Side-chain changes in a minibinder against an anti-sigma factor antagonist

The target is an anti-sigma factor antagonist from Verrucomicrobiota.

Target sequence: MQITKSEQGSWVVLTLVGKLDNTGAAELEAALLPLLTGGSVVLDFTEIEYVASSGFRALMVGLKQQTANQGRFVLAAMSEPVRRFFDIAGLGRVFKIVNTVQSVVDGGV

Starting binder sequence: QKKLEKILEYLEEFSEEIKKKIKEVVKDEKEAEKLIDEFEEYIEEFKEFIKEEKNEAAIKLRFLDVMIDLLDLFDEYPDPFAFLLFEFFRKFFQ

A model of the two together, with the target as the first chain:
Amino acid sequence: MQITKSEQGSWVVLTLVGKLDNTGAAELEAALLPLLTGGSVVLDFTEIEYVASSGFRALMVGLKQQTANQGRFVLAAMSEPVRRFFDIAGLGRVFKIVNTVQSVVDGGV
Amino acid sequence: QKKLEKILEYLEEFSEEIKKKIKEVVKDEKEAEKLIDEFEEYIEEFKEFIKEEKNEAAIKLRFLDVMIDLLDLFDEYPDPFAFLLFEFFRKFFQ
């Protein structure tokens, strides 16, 4: 999986390309670790094709740490199949999920 | 009070479902009992935490910790337990 970091306003944007499988999840956890300091982090799922159970674990770690640090942790731009899987699994109530990265920067989530 | 009692009820139902699934899936009886013991320790520690803790945000954080630990505990058996774990997620955040 490829991970690109950028900044938009006060938000750090991680753009994710590929699959959140076991390897991708480990890579995501490593990229997230220095960012889980209480700031504002948004993950761009535009190019994510699939999320395995290890991927959910990595996302839960990110959510937990940002919540503990009073930061923000948002998932954005999921494809319909990925979003539906999150909704069926009940994770749409756990994570803040938005349609676009831009709406986070503009709307102040 | 009322919310705590509902959470404890969900935890009891969840605990019974998980222990039942362990016995169904894990064929070695000693391995199954070890897994049940580890699972029960996580659940009991969480129950004791929520009986003392009043802050809902703190309870949600501890719940996420427990779920992360349980995902790790069952990583060798992901499919049978993933459904139960996610069902419990859904109920807890309902």
């Amino acid at each position: 999986m490829q991970i690109t970091k950028s900044e938009q306003g006060s938000w750090v944007v991680l753009t994710l390309v590929g699959k959140l499988d076991n390897t991708g999840a480990a890579e995501l956890e490593a990229a997230l670790l220095p960012l889980l300091t209480g700031g504002s982090v948004v993950l761009d799922f535009t190019e994510i094709e699939y999320v395995a159970s290890s991927g959910f674990r990595a996302l839960m770690v990110g959510l937990k740490q940002q919540t503990a640090n009073q930061g923000r942790f948002v998932l954005a731009a999921m494809s319909e199949p990925v979003r539906r899987f999150f909704d069926i699994a009940g994770l749409g109530r756990v994570f803040k999920i938005v349609n676009t990265v831009q709406s986070v920067v503009d709307g102040g989530v | 009070q009322k919310k705590l009692e509902k959470i404890l009820e969900y935890l009891e139902e969840f605990s019974e479902e998980i222990k039942k699934k362990i016995k169904e899936v894990v064929k070695d009886e000693k391995e199954a009992e070890k897994l049940i013991d580890e699972f029960e320790e996580y659940i009991e520690e969480f129950k004791e935490f929520i009986k003392e803790e009043k802050n809902e945000a703190a309870i949600k954080l501890r719940f996420l910790d427990v779920m992360i630990d349980l995902l790790d505990l069952f990583d060798e058996y992901p499919d049978p337990f993933a459904f139960l774990l996610f069902e419990f997620f859904r109920k807890f955040f309902q």

All structures and effects described here come from computation, and none has been measured in the laboratory.

1. Binder F86, on helix 4, rests against target F56, A89 and L91. What does F86K do to the starting design, our first parent? Result: The change is predicted to be deleterious, and the parent stays. The mutant cannot be placed on the target with confidence. Lysine probably brings a charge into a nonpolar patch that offers it no partner.

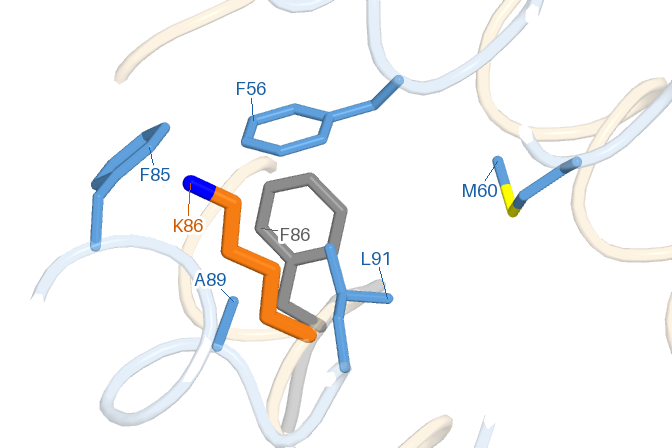
F86K near target F56, M60, F85, A89 and L91, with the old side chain in gray, the new one in orange and target residues in blue. The close-ups each come from a single predicted structure, whose polar contacts are dashed; the text goes by what most predictions agree on, which may be fewer bonds.

2. On binder helix 3, I68 lies against target R57, M60 and V61. How does I68V, shorter by one carbon, compare? Result: A deleterious effect is predicted, so isoleucine remains. No reliable bound arrangement emerges, which suggests that this site needs the full reach of isoleucine.

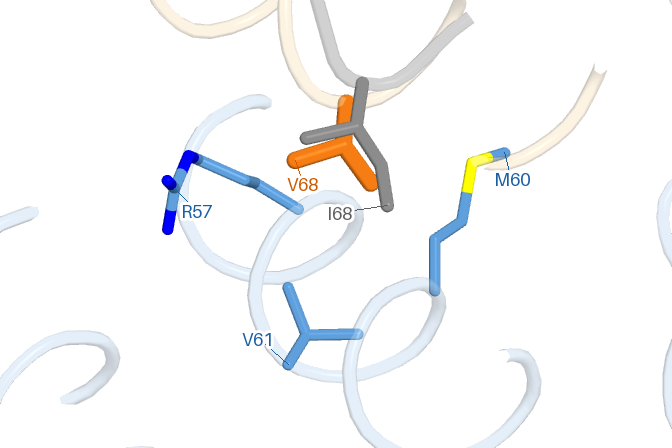
I68V beside target R57, M60 and V61.

3. Neither binder A57, on helix 3, nor A82, on helix 4, makes steady contact with the target. What follows from A57R+A82M? Result: The pair is predicted to be beneficial and becomes the parent. Binder R57 lies along target T67 and Q70 and hydrogen-bonds to the T67 backbone, while M82 meets target S53. The longer side chains seem to reach surface that alanine cannot, though their separate contributions are unknown.

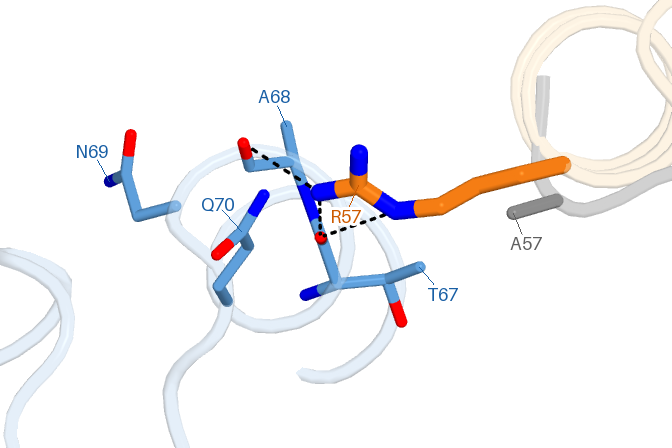
A57R near target T67, A68, N69 and Q70.

4. Binder L64, on helix 3, touches target L63 and K64, and binder F86 now touches target F56 and A89. What about L64F+F86Y? Result: Together they are predicted to be neutral, and the parent is kept. F64 adds target M60 and V94, and Y86 adds F85, but binder D65 no longer packs against target K64, nor binder L71 against target M60. The gains and losses may cancel.

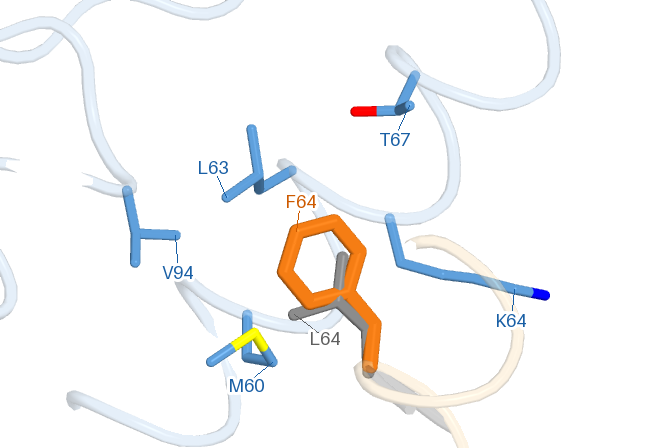
L64F among target M60, L63, K64, T67 and V94.

5. Binder D65, on helix 3, lies against target K64 and forms a salt bridge with it. What happens with D65S? Result: The prediction is neutral, and aspartate stays. Serine still touches the lysine and hydrogen-bonds to it, so a small polar partner can apparently stand in for a charged one.

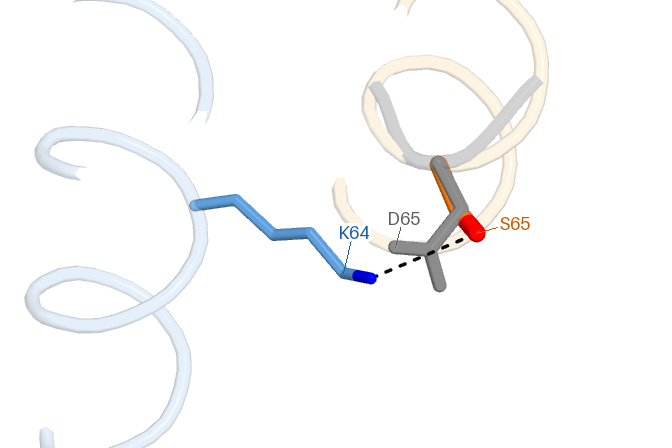
D65S next to target K64.

6. Binder M82 contacts target S53, and binder F93, at the end of helix 4, contacts target V94. How does M82T+F93R fare? Result: This mutant is predicted to be deleterious and is set aside. T82 only grazes S53, while the binder's new arginine leaves V94 and sits against target R93. Lost packing and repulsion between like charges are both plausible causes, and the mutant cannot separate them.

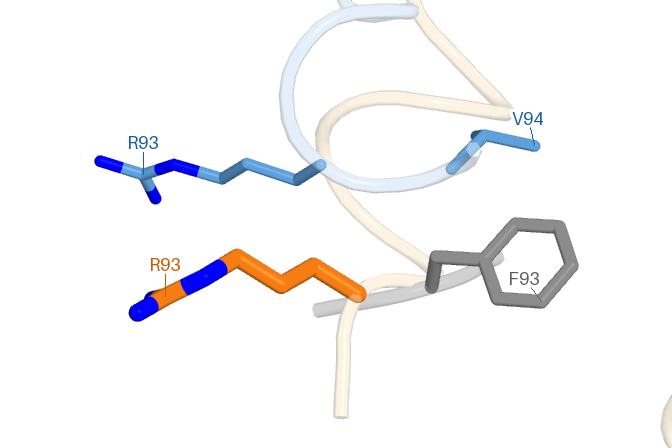
F93R near target R93 and V94.

7. Return to the salt bridge between binder D65 and target K64. What is the effect of D65R? Result: It is predicted to be strongly deleterious, and D65 is retained. The model finds no convincing complex. Since serine is tolerated, the likely trouble is a long, positive side chain facing lysine, more than the missing salt bridge.

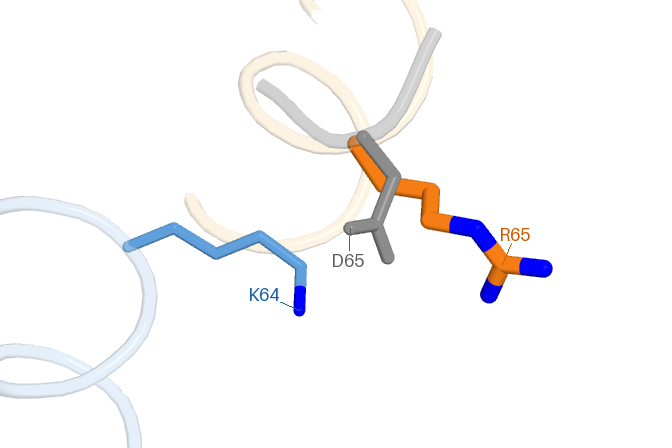
D65R next to target K64.

8. Binder I68 covers target R57, M60 and V61. What does I68T make of this site? Result: The predicted effect is strongly deleterious, leaving the parent in place. How the mutant would sit on the target is uncertain. Threonine is short like valine and also carries a hydroxyl, probably a poor match for methionine and valine on the target.

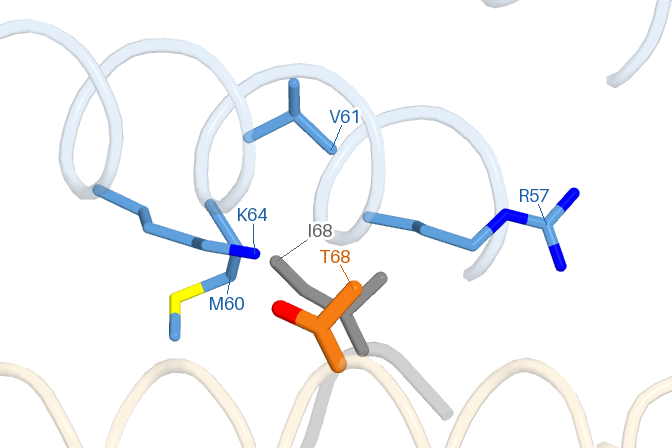
I68T beside target R57, M60, V61 and K64.

9. Binder L64 sits against target L63 and K64. How does the interface respond to L64W? Result: Tryptophan is predicted to be strongly deleterious and is not adopted. No dependable binding geometry is found. Phenylalanine is accommodated in mutant 4, alongside F86Y, so the double ring may exceed the available room.

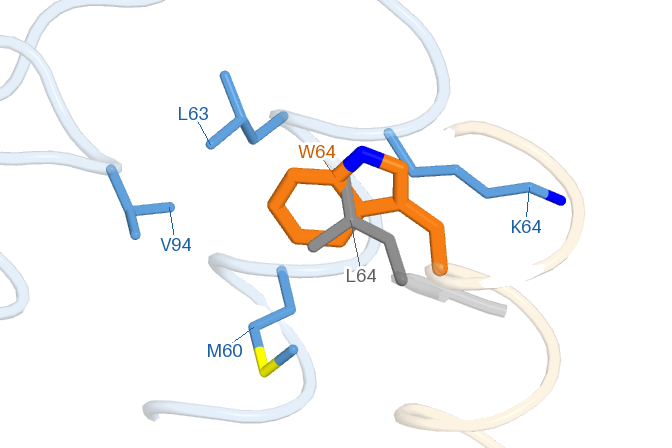
L64W among target M60, L63, K64 and V94.

10. Binder R57 touches target T67 and Q70 and hydrogen-bonds to the T67 backbone. Where does R57H leave the design? Result: The change is predicted to be neutral, and arginine stays. Histidine keeps only the packing against T67. Binder L61 also loses target K64, and binder L71 loses target M60. The contacts do not explain why this costs so little, but the hydrogen bond appears dispensable.

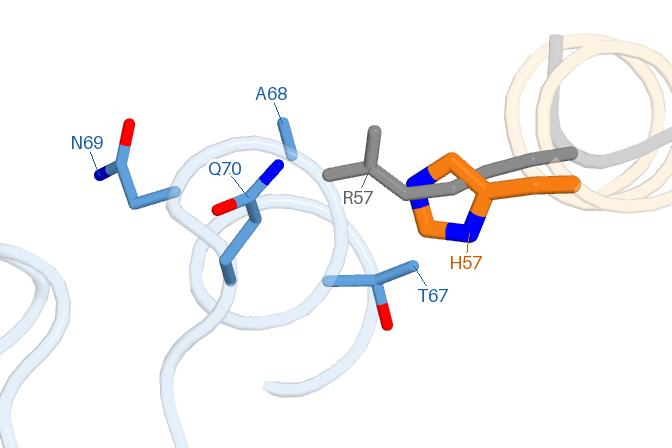
R57H near target T67, A68, N69 and Q70.

11. Binder F89, on helix 4, presses against target M60, L91 and V94. What comes of F89V? Result: The mutant is predicted to be strongly beneficial and takes over as parent. Valine gives up those contacts and touches G90 in a target loop, while binder M67 replaces binder L71 against target M60. A smaller side chain may let the helices settle more comfortably, although the contacts alone do not account for so large a gain.

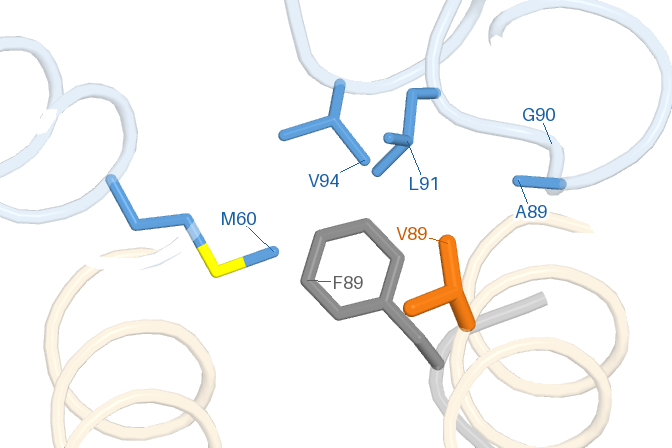
F89V near target M60, A89, G90, L91 and V94.

12. Binder L61, on helix 3, meets target K64, T67 and A68. What does its isomer do in L61I? Result: A beneficial effect is predicted, and this mutant becomes the parent. Isoleucine keeps the same partners. Elsewhere, binder K60 now touches target L63 and hydrogen-bonds to the backbone of target V94, and binder V89 reaches target L91. The different branching may shift the binder into a closer fit.

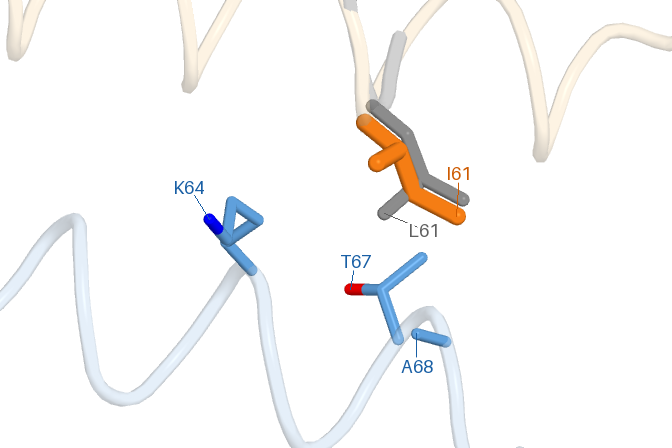
L61I beside target K64, T67 and A68.

13. In this parent, binder R57 lies along target T67 and Q70. How does R57Y compare? Result: Tyrosine is predicted to be deleterious, so R57 is kept. The ring merely brushes T67 and misses Q70. It may be too large and rigid for a polar edge that accepts flexible arginine or the smaller histidine.

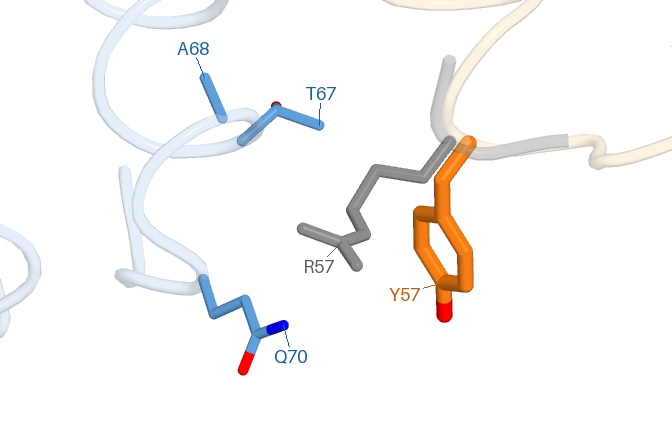
R57Y near target T67, A68 and Q70.

14. Binder S15, on helix 1, has no steady contact with the target. What does S15K do? Result: The predicted effect is neutral, and the parent is unchanged. Lysine makes no lasting contact either, presumably because this position is too far from the interface.

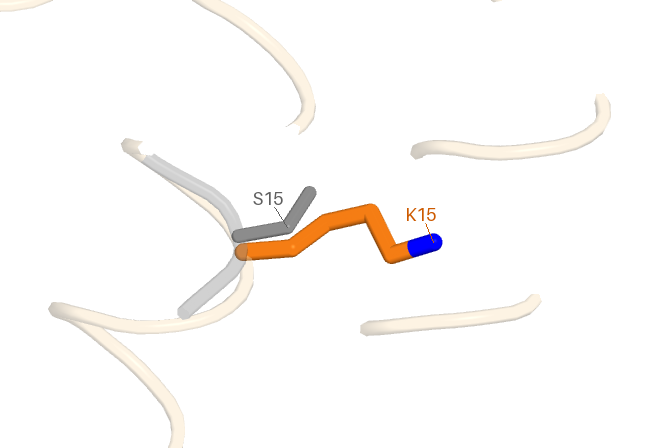
S15K, with no target residue close enough to be drawn.

15. Binder L64 now touches target M60, L63 and K64, and binder M67, also on helix 3, touches target M60. What happens with L64F+M67F? Result: The combination is predicted to be strongly deleterious and is dropped. F64 adds target T67 and V94, F67 keeps M60, and binder R90 gains target G90. However, binder K60 loses both target L63 and its hydrogen bond to V94, and binder V89 loses target G90. Two rings a helical turn apart may crowd the interface. L64F is tolerated in mutant 4, but the parent and accompanying change differ, so M67F cannot be singled out.

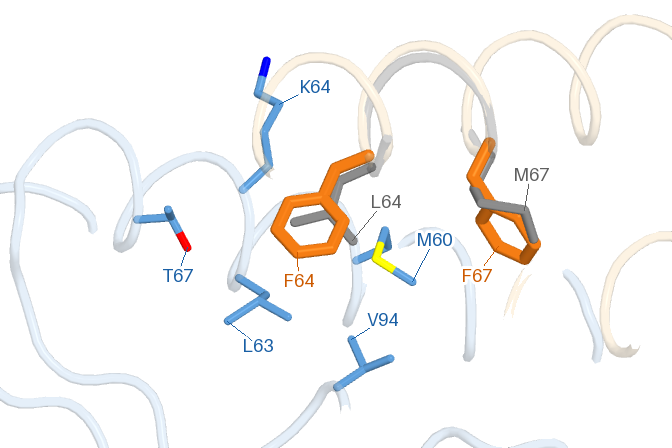
L64F+M67F among target M60, L63, K64, T67 and V94.

16. Binder F83, on helix 4, makes no steady target contact. What is the effect of F83L? Result: It is predicted to be neutral, and the parent is retained. Leucine also stays clear of the target, which probably explains the tolerance. A hydrogen bond appears between binder R57 and target Q70, with no evident advantage.

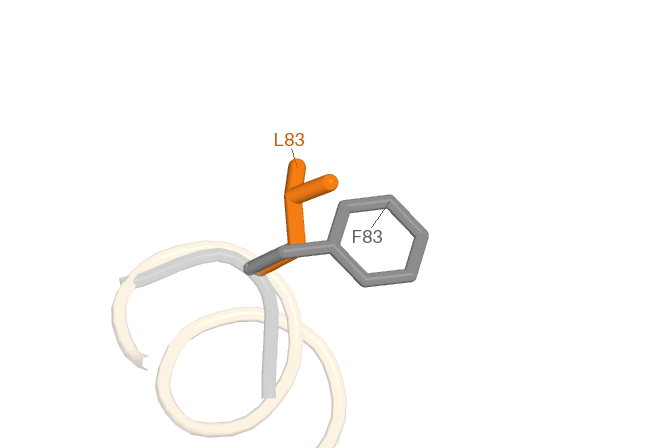
F83L, with no target residue close enough to be drawn.

The best design overall is mutant 12, carrying A57R+L61I+A82M+F89V. It is predicted to be a large improvement on the start, with a confidently modelled interface.

Final binder sequence: QKKLEKILEYLEEFSEEIKKKIKEVVKDEKEAEKLIDEFEEYIEEFKEFIKEEKNERAIKIRFLDVMIDLLDLFDEYPDPFMFLLFEFVRKFFQ

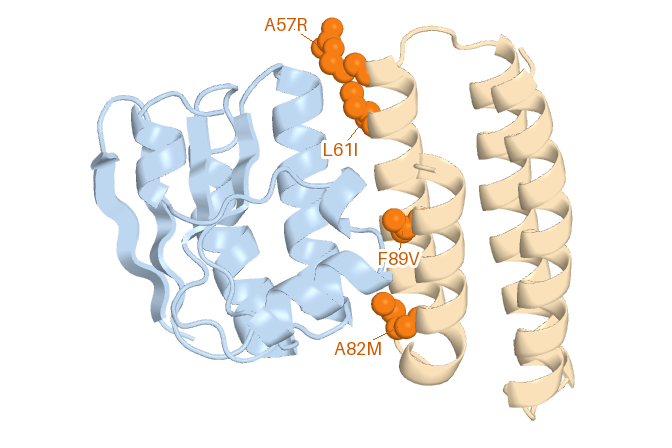
The whole final complex, with the target in pale blue, the binder in pale orange and side chains that differ from the start as orange spheres.

What does this target want from a binder? The predictions favor a nonpolar core of carefully sized side chains on binder helices 3 and 4. Isoleucine suits position 68, over target R57, M60 and V61, and position 61, over target K64, T67 and A68. Binder L64 and M67 cover target M60. Position 86 is served by an aromatic ring against target F56, F85 and A89, whereas position 89 does much better with valine than phenylalanine, beside target G90 and L91.

Around that core, the predictions favor aspartate or serine at binder 65, facing target K64, and arginine or histidine at binder 57, beside target T67. The modelled interface also includes binder K60 and F93 at target V94, binder M82 at target S53, binder R90 at the backbone of target I88, and binder L71 and D72 at target R57, the aspartate forming a salt bridge. None of these is changed on its own.

On the binder, the predictions argue against lysine at 86, arginine at 65, valine or threonine at 68, tryptophan at 64 and tyrosine at 57, as well as the pairs L64F+M67F and M82T+F93R. They favor matching size and charge to each site over simply adding bulk.